The starting design was a 122-residue nanobody set against a chemosensory protein from the cricket Gryllus longicercus. Nothing was measured in a lab: every structure and every effect described here was computed.

Target sequence: MKTLVFLCLAVATVMAVEKYPDQWDNYPIDDVLKNDRILVVYIKCSLQDTPCSNKEAERLRQYLPEAIRTGCERCTDKQKELARYVIRFLREHKPQEWASIVSKYDPTGELRAKYEHFLKA

Starting nanobody, numbered sequentially along the chain: QVQLVESGGGSVQPGESLRLSCQASGRSIDDFEMAWYRQAPGKQRELVARIDFNGATEYGDSAWGRFTISRDNTRNTVYLQMTSLNVEDTAVYYCNGETLSDSYPLTLEDYWGRGTQVTVSS

Here is the predicted structure of the unmutated complex.
């Protein structure tokens, strides 16, 4: 009985969606977006199939496929706000680079409704 | 530790060609902006050619139409193909790489090679 109750509590905690590390919640995103040389490092890294030489950009690249596929399900509320801000910035100021990211991560276009809904929230 | 090492310099006659190589080590150059600079005796260092990670290029006035920069990320190497060389091209040629620091947040850092001598004389 006690062992079964513990297992049920463990199952309940496993069913909760584990969020990405909250150290990204207050990332100084404007320092990236306002410096084109820094921004292009992050964009280049997100577009390549091999590990990036910059460790922080590589960490982002590793999270991107799941975050995009799930509509940022594992993102904290702050991370979702940052992602919306970045996406809107890229669509306005870096439209060719945005198109390349979309082509890489949603080549069939099947995720379009999901990310358009994400942007409206 | 990032290191850039130039090779391929030497002495040639006017009108001849040389190909310079810059071998990088310590980090992949995949996200580096790479460049060649040169410095002739008594002159300031000047840009010869630049290539970004997408392959977009920029050339200094003295190099336009005669020199070609290229990169091979699989070999971690950048090249400068120089043609129609003349005496004014005599200089030390330096490889440069700029990338985002791993040590300081959101900071760009430059790396420089020691240079390779190119001498054009009749």
């Amino acid at each position: 009985m006690k062992t079964l109750v513990f297992l049920c509590l463990a199952v309940a905690t496993v069913m909760a969606v584990e969020k990405y590390p909250d150290q990204w919640d207050n990332y100084p995103i404007d320092d990236v977006l306002k410096n084109d040389r820094i921004l292009v490092v992050y964009i280049k890294c997100s577009l390549q199939d091999t590990p990036c030489s910059n460790k922080e950009a590589e960490r982002l690249r590793q999270y991107l496929p799941e975050a995009i596929r799930t509509g940022c399900e594992r993102c904290t509320d702050k991370q979702k706000e940052l992602a919306r801000y970045v996406i809107r910035f890229l669509r306005e100021h870096k439209p060719q680079e945005w198109a390349s990211i979309v082509s890489k991560y949603d080549p069939t276009g099947e995720l379009r409704a999901k990310y358009e809904h994400f942007l409206k929230a | 530790q990032v290191q850039l090492v130039e090779s391929g310099g030497g002495s040639v006659q006017p009108g001849e060609s040389l190909r310079l190589s810059c071998q990088a080590s310590g980090r992949s150059i995949d996200d580096f902006e790479m460049a060649w600079y040169r410095q002739a005796p008594g002159k300031q260092r000047e840009l010869v050619a630049r290539i970004d990670f997408n392959g977009a290029t920029e050339y200094g006035d003295s190099a336009w139409g005669r020199f070609t920069i290229s990169r091979d990320n699989t070999r971690n190497t950048v090249y400068l193909q120089m043609t129609s060389l003349n005496v004014e091209d005599t200089a030390v040629y330096y490889c440069n790489g700029e990338t985002l620091s791993d040590s300081y947040p959101l900071t760009l850092e430059d790396y420089w090679g020691r240079g390779t001598q190119v001498t054009v004389s009749s």

The nanobody sat against a mostly helical surface, with CDR3 making most of the contacts. Its L100, L106 and L108 gathered around the target's I38, its E98 paired with the target's R37, and residues 100 to 102 hydrogen-bonded to the target's N54. In CDR2, F53 lay on the target's V40 and K44, while CDR1 reached the target's S53. Each round mutated the best design so far, called the parent.

The first round made Y104R and L106P in CDR3. Y104 had no steady contact, while L106 lay against the target's P28, D31, V32 and I38. The pair was expected to improve binding greatly, and this design became the parent. R104 formed a salt bridge with the target's E56, hydrogen-bonded to the backbone of Q23 and rested on Y27 and P28, although it came near the like-charged R59. P106 kept V32 and I38, and the binder's P105 took over P28 and D31. The binder's R27 and S28 lost their bonds to S53. A new polar anchor and a stiffer loop may both have helped.

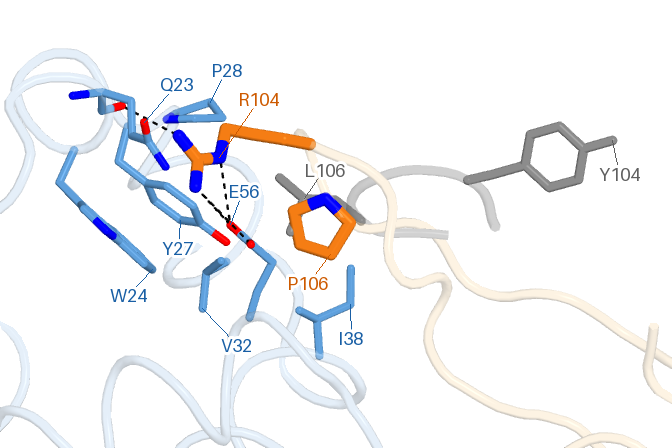
Y104R and L106P with the target's Q23, Y27, P28, V32, I38 and E56; in close-ups, old side chains are gray, new ones orange and target residues blue. These views use one predicted model apiece and draw its polar contacts as dashes; the text goes by what most predictions agree on, which may be fewer bonds.

Next came E98Q and R104Y in CDR3, at the residues that formed salt bridges with the target's R37 and E56. After these mutations, predicted affinity was far lower. The nanobody could not be placed reliably, so there were no contacts to read. Removing both charge pairs at once may have been too much.

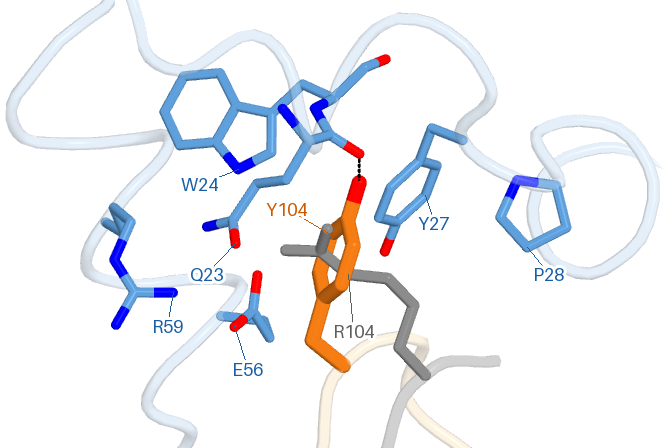
R104Y with the target's Q23, Y27, P28 and E56.

Round three tried F53Y in CDR2, where the phenylalanine covered the target's V40, V41 and K44. The predicted effect on binding was detrimental. Tyrosine held on to V40 and K44 but lost V41, which suggests that the added hydroxyl suited this greasy stretch of helix poorly.

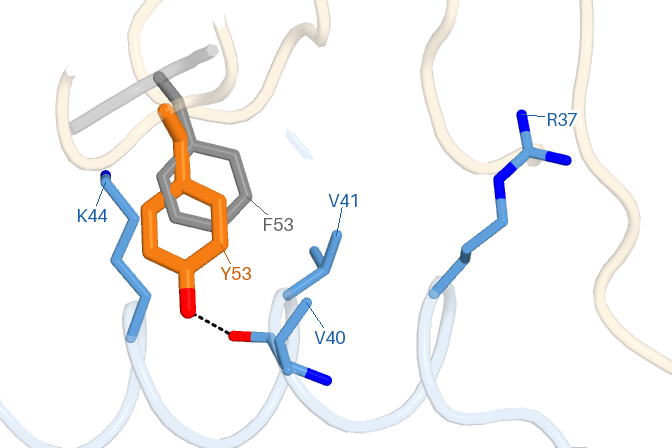
F53Y with the target's R37, V40, V41 and K44.

Round four combined R104K and P106H. The arginine reached the target's Q23, Y27, P28 and E56, and the proline sat on V32 and I38. With both made, binding was likely to be much poorer. K104 found no steady partner. H106 hydrogen-bonded to the target's Y27 and D31 but left I38, and the binder's P105 came off P28 and D31. Lysine kept the charge, but it lacks arginine's flat, hydrogen-bonding tip, and the histidine may also have reshaped the loop.

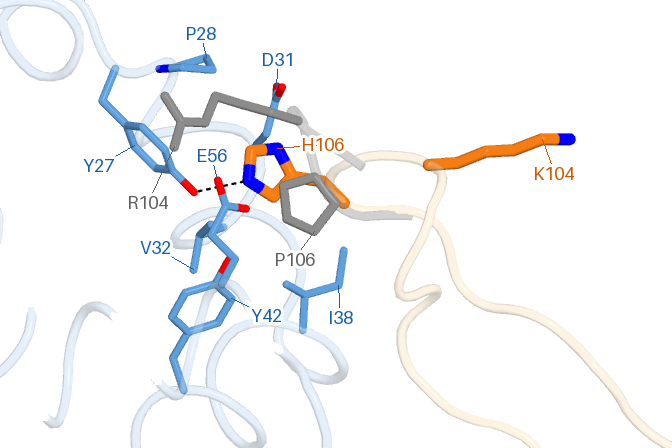
R104K and P106H with the target's Y27, P28, D31, V32, I38 and E56.

F53N in CDR2 and L108R in CDR3 followed. F53 lay across the target's V40, V41 and K44, and L108 against R37 and I38. Compared with the parent, the pair produced far looser modelled binding, with no dependable pose. Both swapped a hydrophobic side chain for a polar one, and R108 would have put a positive charge near R37, so either could have been responsible.

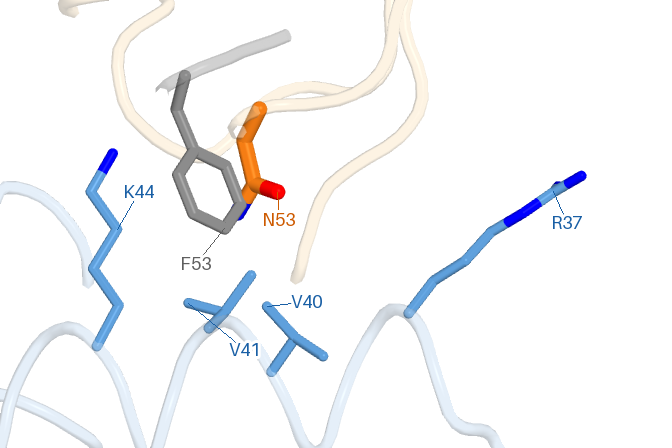
F53N with the target's R37, V40, V41 and K44.

Round six made T107V at a CDR3 residue that only grazed the target's I38. With it applied, predicted binding was maintained, and the parent stayed. Valine made no steady contact, so this position probably contributed little to the interface.

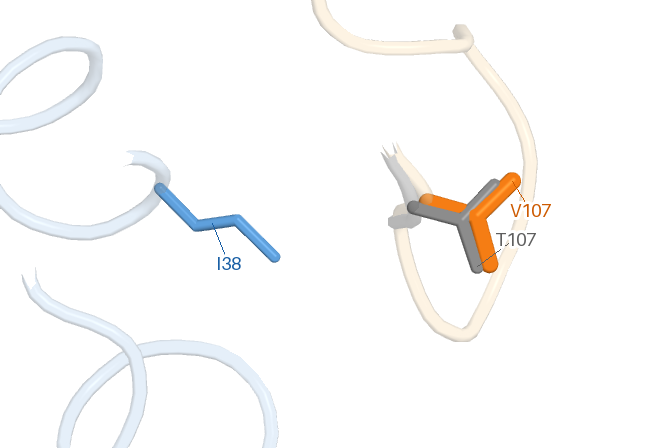
T107V with the target's I38.

Round seven paired T57L in CDR2 with E98T in CDR3. T57 had no steady contact, while E98 held the target's R37 through a salt bridge and a backbone hydrogen bond. The mutations were expected to improve binding, and both were carried forward. L57 stayed clear of the target, and T98 only brushed R37. The binder's F53 now leaned on R37 and traded its packing on K44 for a backbone hydrogen bond. The binder's R27 regained S53, while its D31 left V41. The salt bridge from position 98 was evidently dispensable here, though neither mutation can be credited alone.

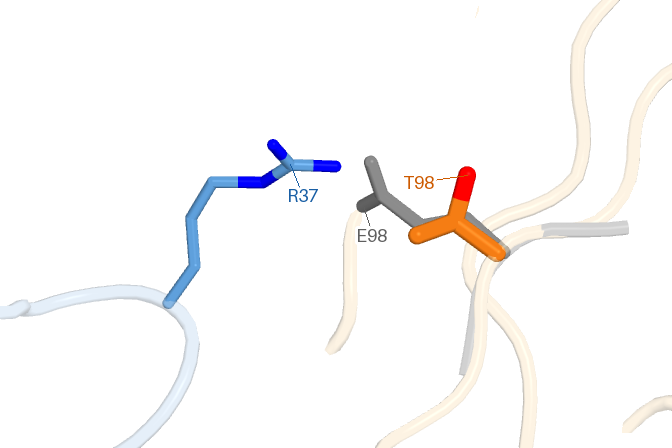
E98T with the target's R37.

Then came N54R in CDR2 and R104Y in CDR3. The binder's N54 just skimmed the target's V40, while R104 engaged Q23, W24, Y27 and E56. After the pair, predicted affinity was lower. R54 also just skimmed V40. Y104 lay on Y27 and P28 but bonded to neither Q23 nor E56, and the binder's P106 lost V32. The missing polar contacts at 104 are the likelier cause, as an aromatic ring could replace only the packing.

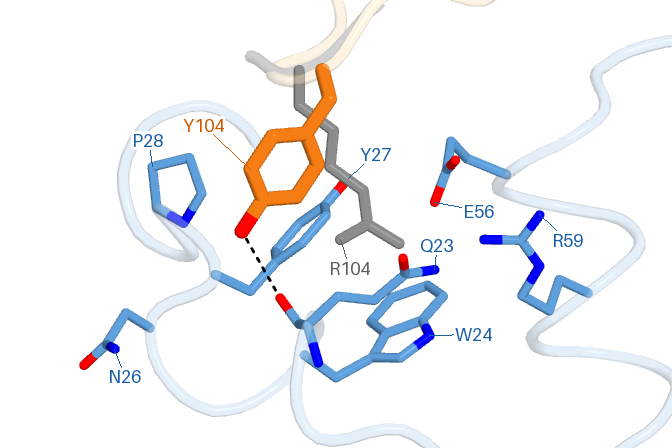
R104Y with the target's Q23, W24, Y27, P28 and E56.

Round nine made L100Y in CDR3. The leucine nestled among the target's I38, V41, Y42 and N54, with a backbone hydrogen bond to that asparagine. The computed effect on binding was strongly detrimental. Tyrosine kept only the packing on V41 and N54. The binder's D102 also lost its bonds to the target's N54 and K55, and P106 slipped off V32. The ring was probably too large for the site and displaced the surrounding loop.

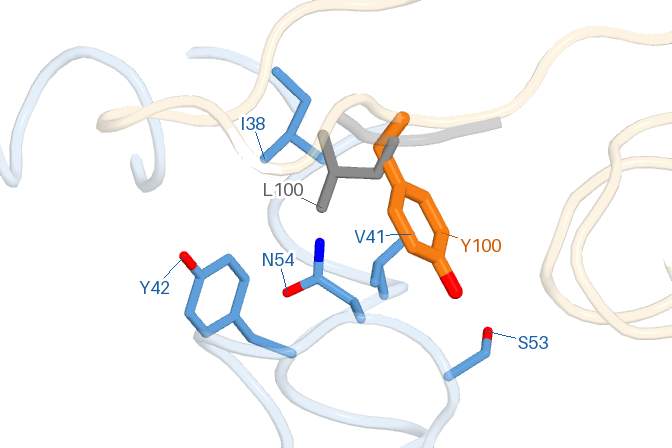
L100Y with the target's I38, V41, Y42 and N54.

Round ten changed two CDR3 residues with T98H and D102M. T98 lightly touched the target's R37, and D102 hydrogen-bonded to the target's N54 and the backbone of K55. With these made, binding was likely to be far poorer, and no reliable pose emerged. Methionine cannot reproduce aspartate's hydrogen bonding, though a bulkier residue at 98 may have contributed.

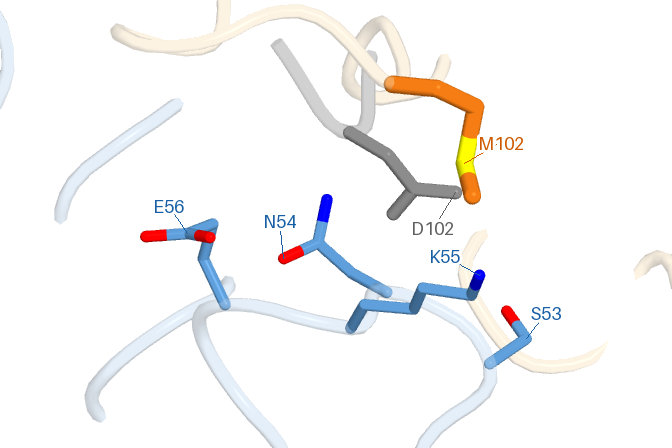
D102M with the target's S53, N54, K55 and E56.

R27L in CDR1 and L108P in CDR3 came next. R27 hydrogen-bonded to the target's S53, and L108 rested on R37 and I38. Against the parent, they produced much looser predicted binding, and the complex could not be modelled with confidence. An earlier parent had managed without the R27 bond, so suspicion falls more on the proline, which shortens the side chain and constrains the backbone.

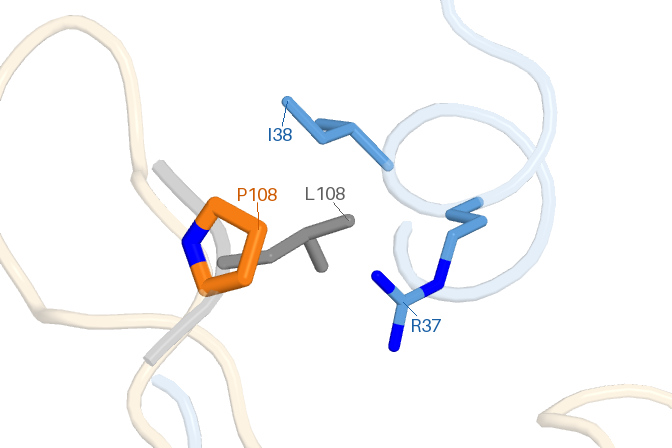
L108P with the target's R37 and I38.

Round twelve tried P106K alone, at the proline lying on the target's V32 and I38. With it applied, binding was presumably reduced. K106 gave up that packing for a salt bridge with the target's E56. The binder's R104 lost its bond to Q23, and P105 left P28 and D31. The new charge pair apparently did not make up for an unsettled loop.

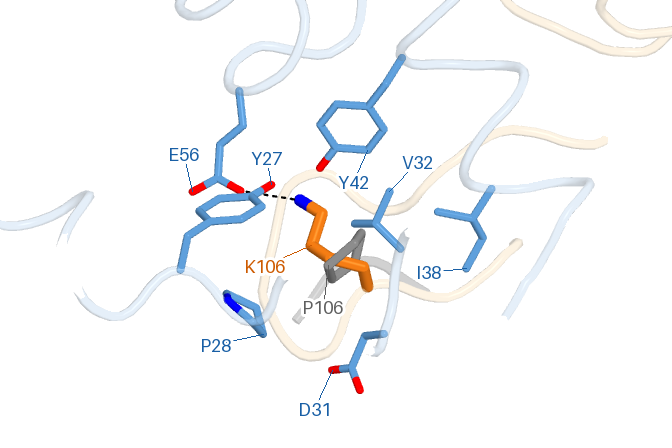
P106K with the target's P28, D31, V32, I38 and E56.

Round thirteen joined E33V in CDR1 with L100I in CDR3. E33 formed a salt bridge with the target's R37, and L100 filled its site among I38, V41, Y42 and N54. The pair was expected to weaken binding. V33 made no steady contact, while I100 kept the leucine's neighbors but not its backbone bond. The binder's F53 lost R37 and went back to packing on K44, and R27 let go of S53. Either the lost salt bridge or isoleucine's different branching could explain the drop.

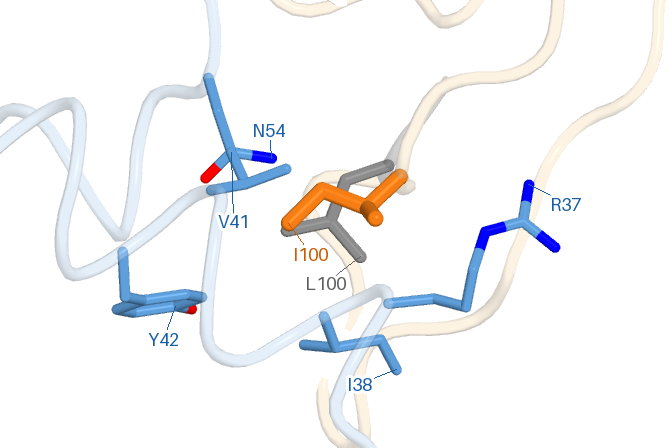
L100I with the target's R37, I38, V41, Y42 and N54.

Next was T99V, at a CDR3 position with no steady target contact. After it, predicted affinity was higher, and this design became the parent. V99 made no steady contact either. The binder's R50 came near the like-charged R37 of the target, and R27 lost its bond to S53, so the contacts do not explain the gain. Valine might have steadied the loop from within.

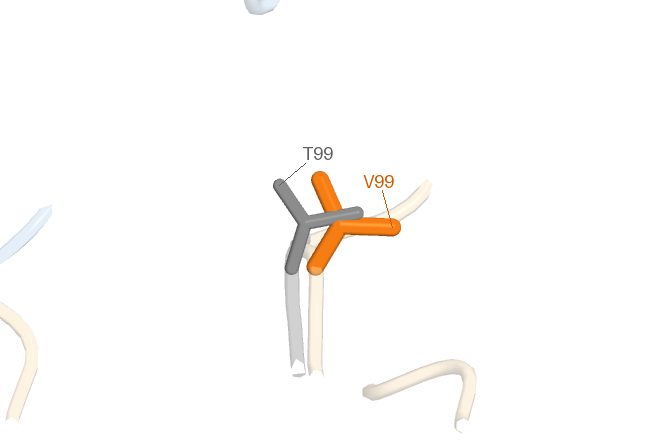
T99V, with no target residue close enough to be drawn.

Round fifteen made N54W in CDR2 and L100F in CDR3. The binder's N54 now rested on the target's V40, and L100 remained among I38, V41, Y42 and the target's N54. The modelled effect on binding was strongly detrimental, leaving no trustworthy pose. This echoed L100Y and fits a site too tight for a ring, although the tryptophan may share the blame.

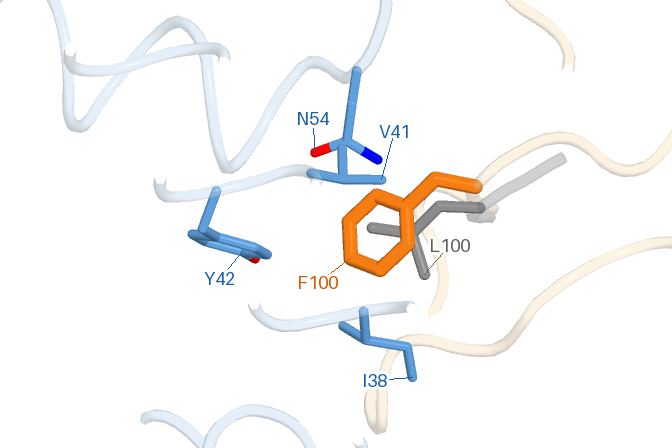
L100F with the target's I38, V41, Y42 and N54.

Round sixteen made D52K and N54D in CDR2. D52 had no steady partner, and the binder's N54 touched the target's V40. With both made, binding was likely to be comparable, so the parent was kept. K52 remained out of contact and D54 still touched V40, suggesting that charge mattered little at this edge.

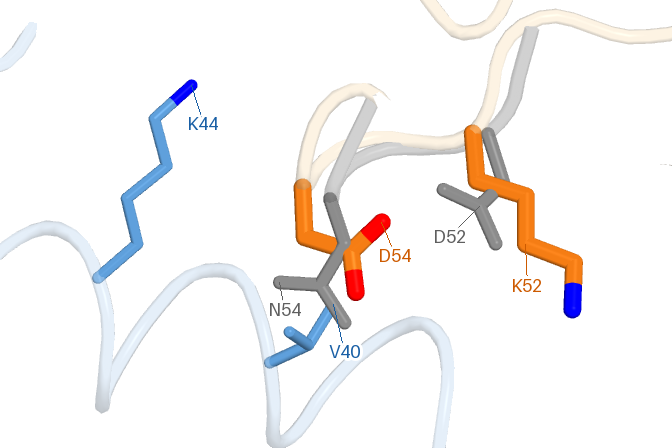
D52K and N54D with the target's V40 and K44.

Round seventeen paired N54D, at the residue touching the target's V40, with T107V, where there was no steady contact. Compared with the parent, they produced equivalent predicted binding and were not adopted. D54 stayed on V40 and V107 found no partner, while the binder's L100 lost its packing on the target's N54. Both positions seemed to tolerate a substitute of similar size.

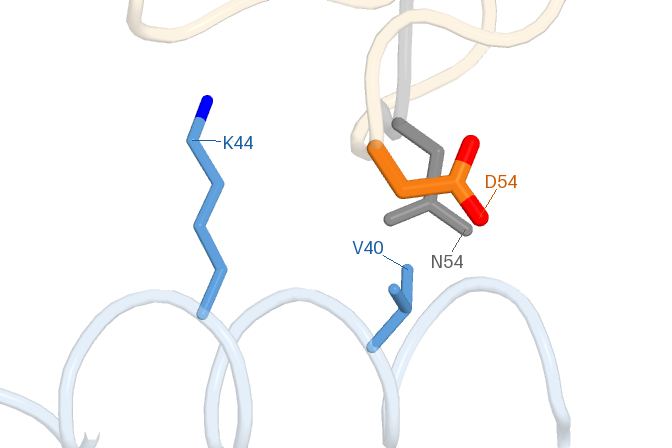
N54D with the target's V40 and K44.

The best design overall came from round fourteen and carried T57L, E98T, T99V, Y104R and L106P. It had a confidently modelled interface and was predicted to bind far better than the start.

Final sequence: QVQLVESGGGSVQPGESLRLSCQASGRSIDDFEMAWYRQAPGKQRELVARIDFNGALEYGDSAWGRFTISRDNTRNTVYLQMTSLNVEDTAVYYCNGTVLSDSRPPTLEDYWGRGTQVTVSS

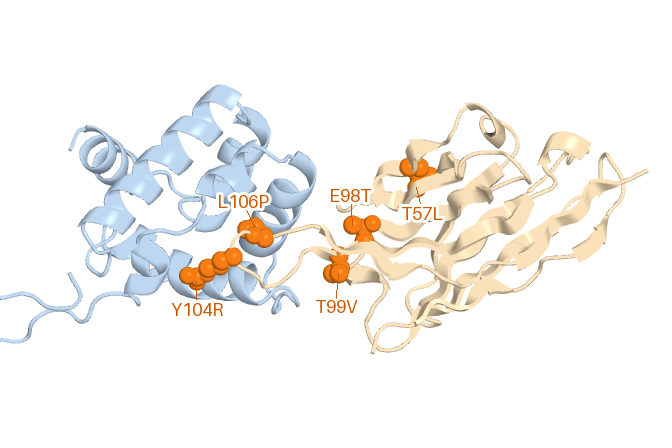
The final complex, with the target pale blue, the binder pale orange and the side chains that differ from the start as orange spheres.

For this target, the predictions favor a CDR3 that covers the hydrophobic patch of V32, I38, V41 and Y42 with aliphatic side chains: leucine at binder positions 100 and 108, and proline at 106 next to P105. Around that patch, they favor arginine at 104 to reach the target's E56 and Q23, and aspartate at 102 to bond with its N54 and K55. Outside CDR3, they favor phenylalanine at 53 over the target's V40 and V41, and glutamate at 33 facing R37. The evidence for 33, 102, 104 and 108 comes only from paired mutations, so it is less certain.

The predictions argue against aromatic rings at 100, polar groups at 53, lysine or histidine at 106, and a new salt bridge bought at the cost of packing. Positions 52, 54 and 107 tolerated the modest changes tried, while valine at 99 was favored without any steady contact with the target.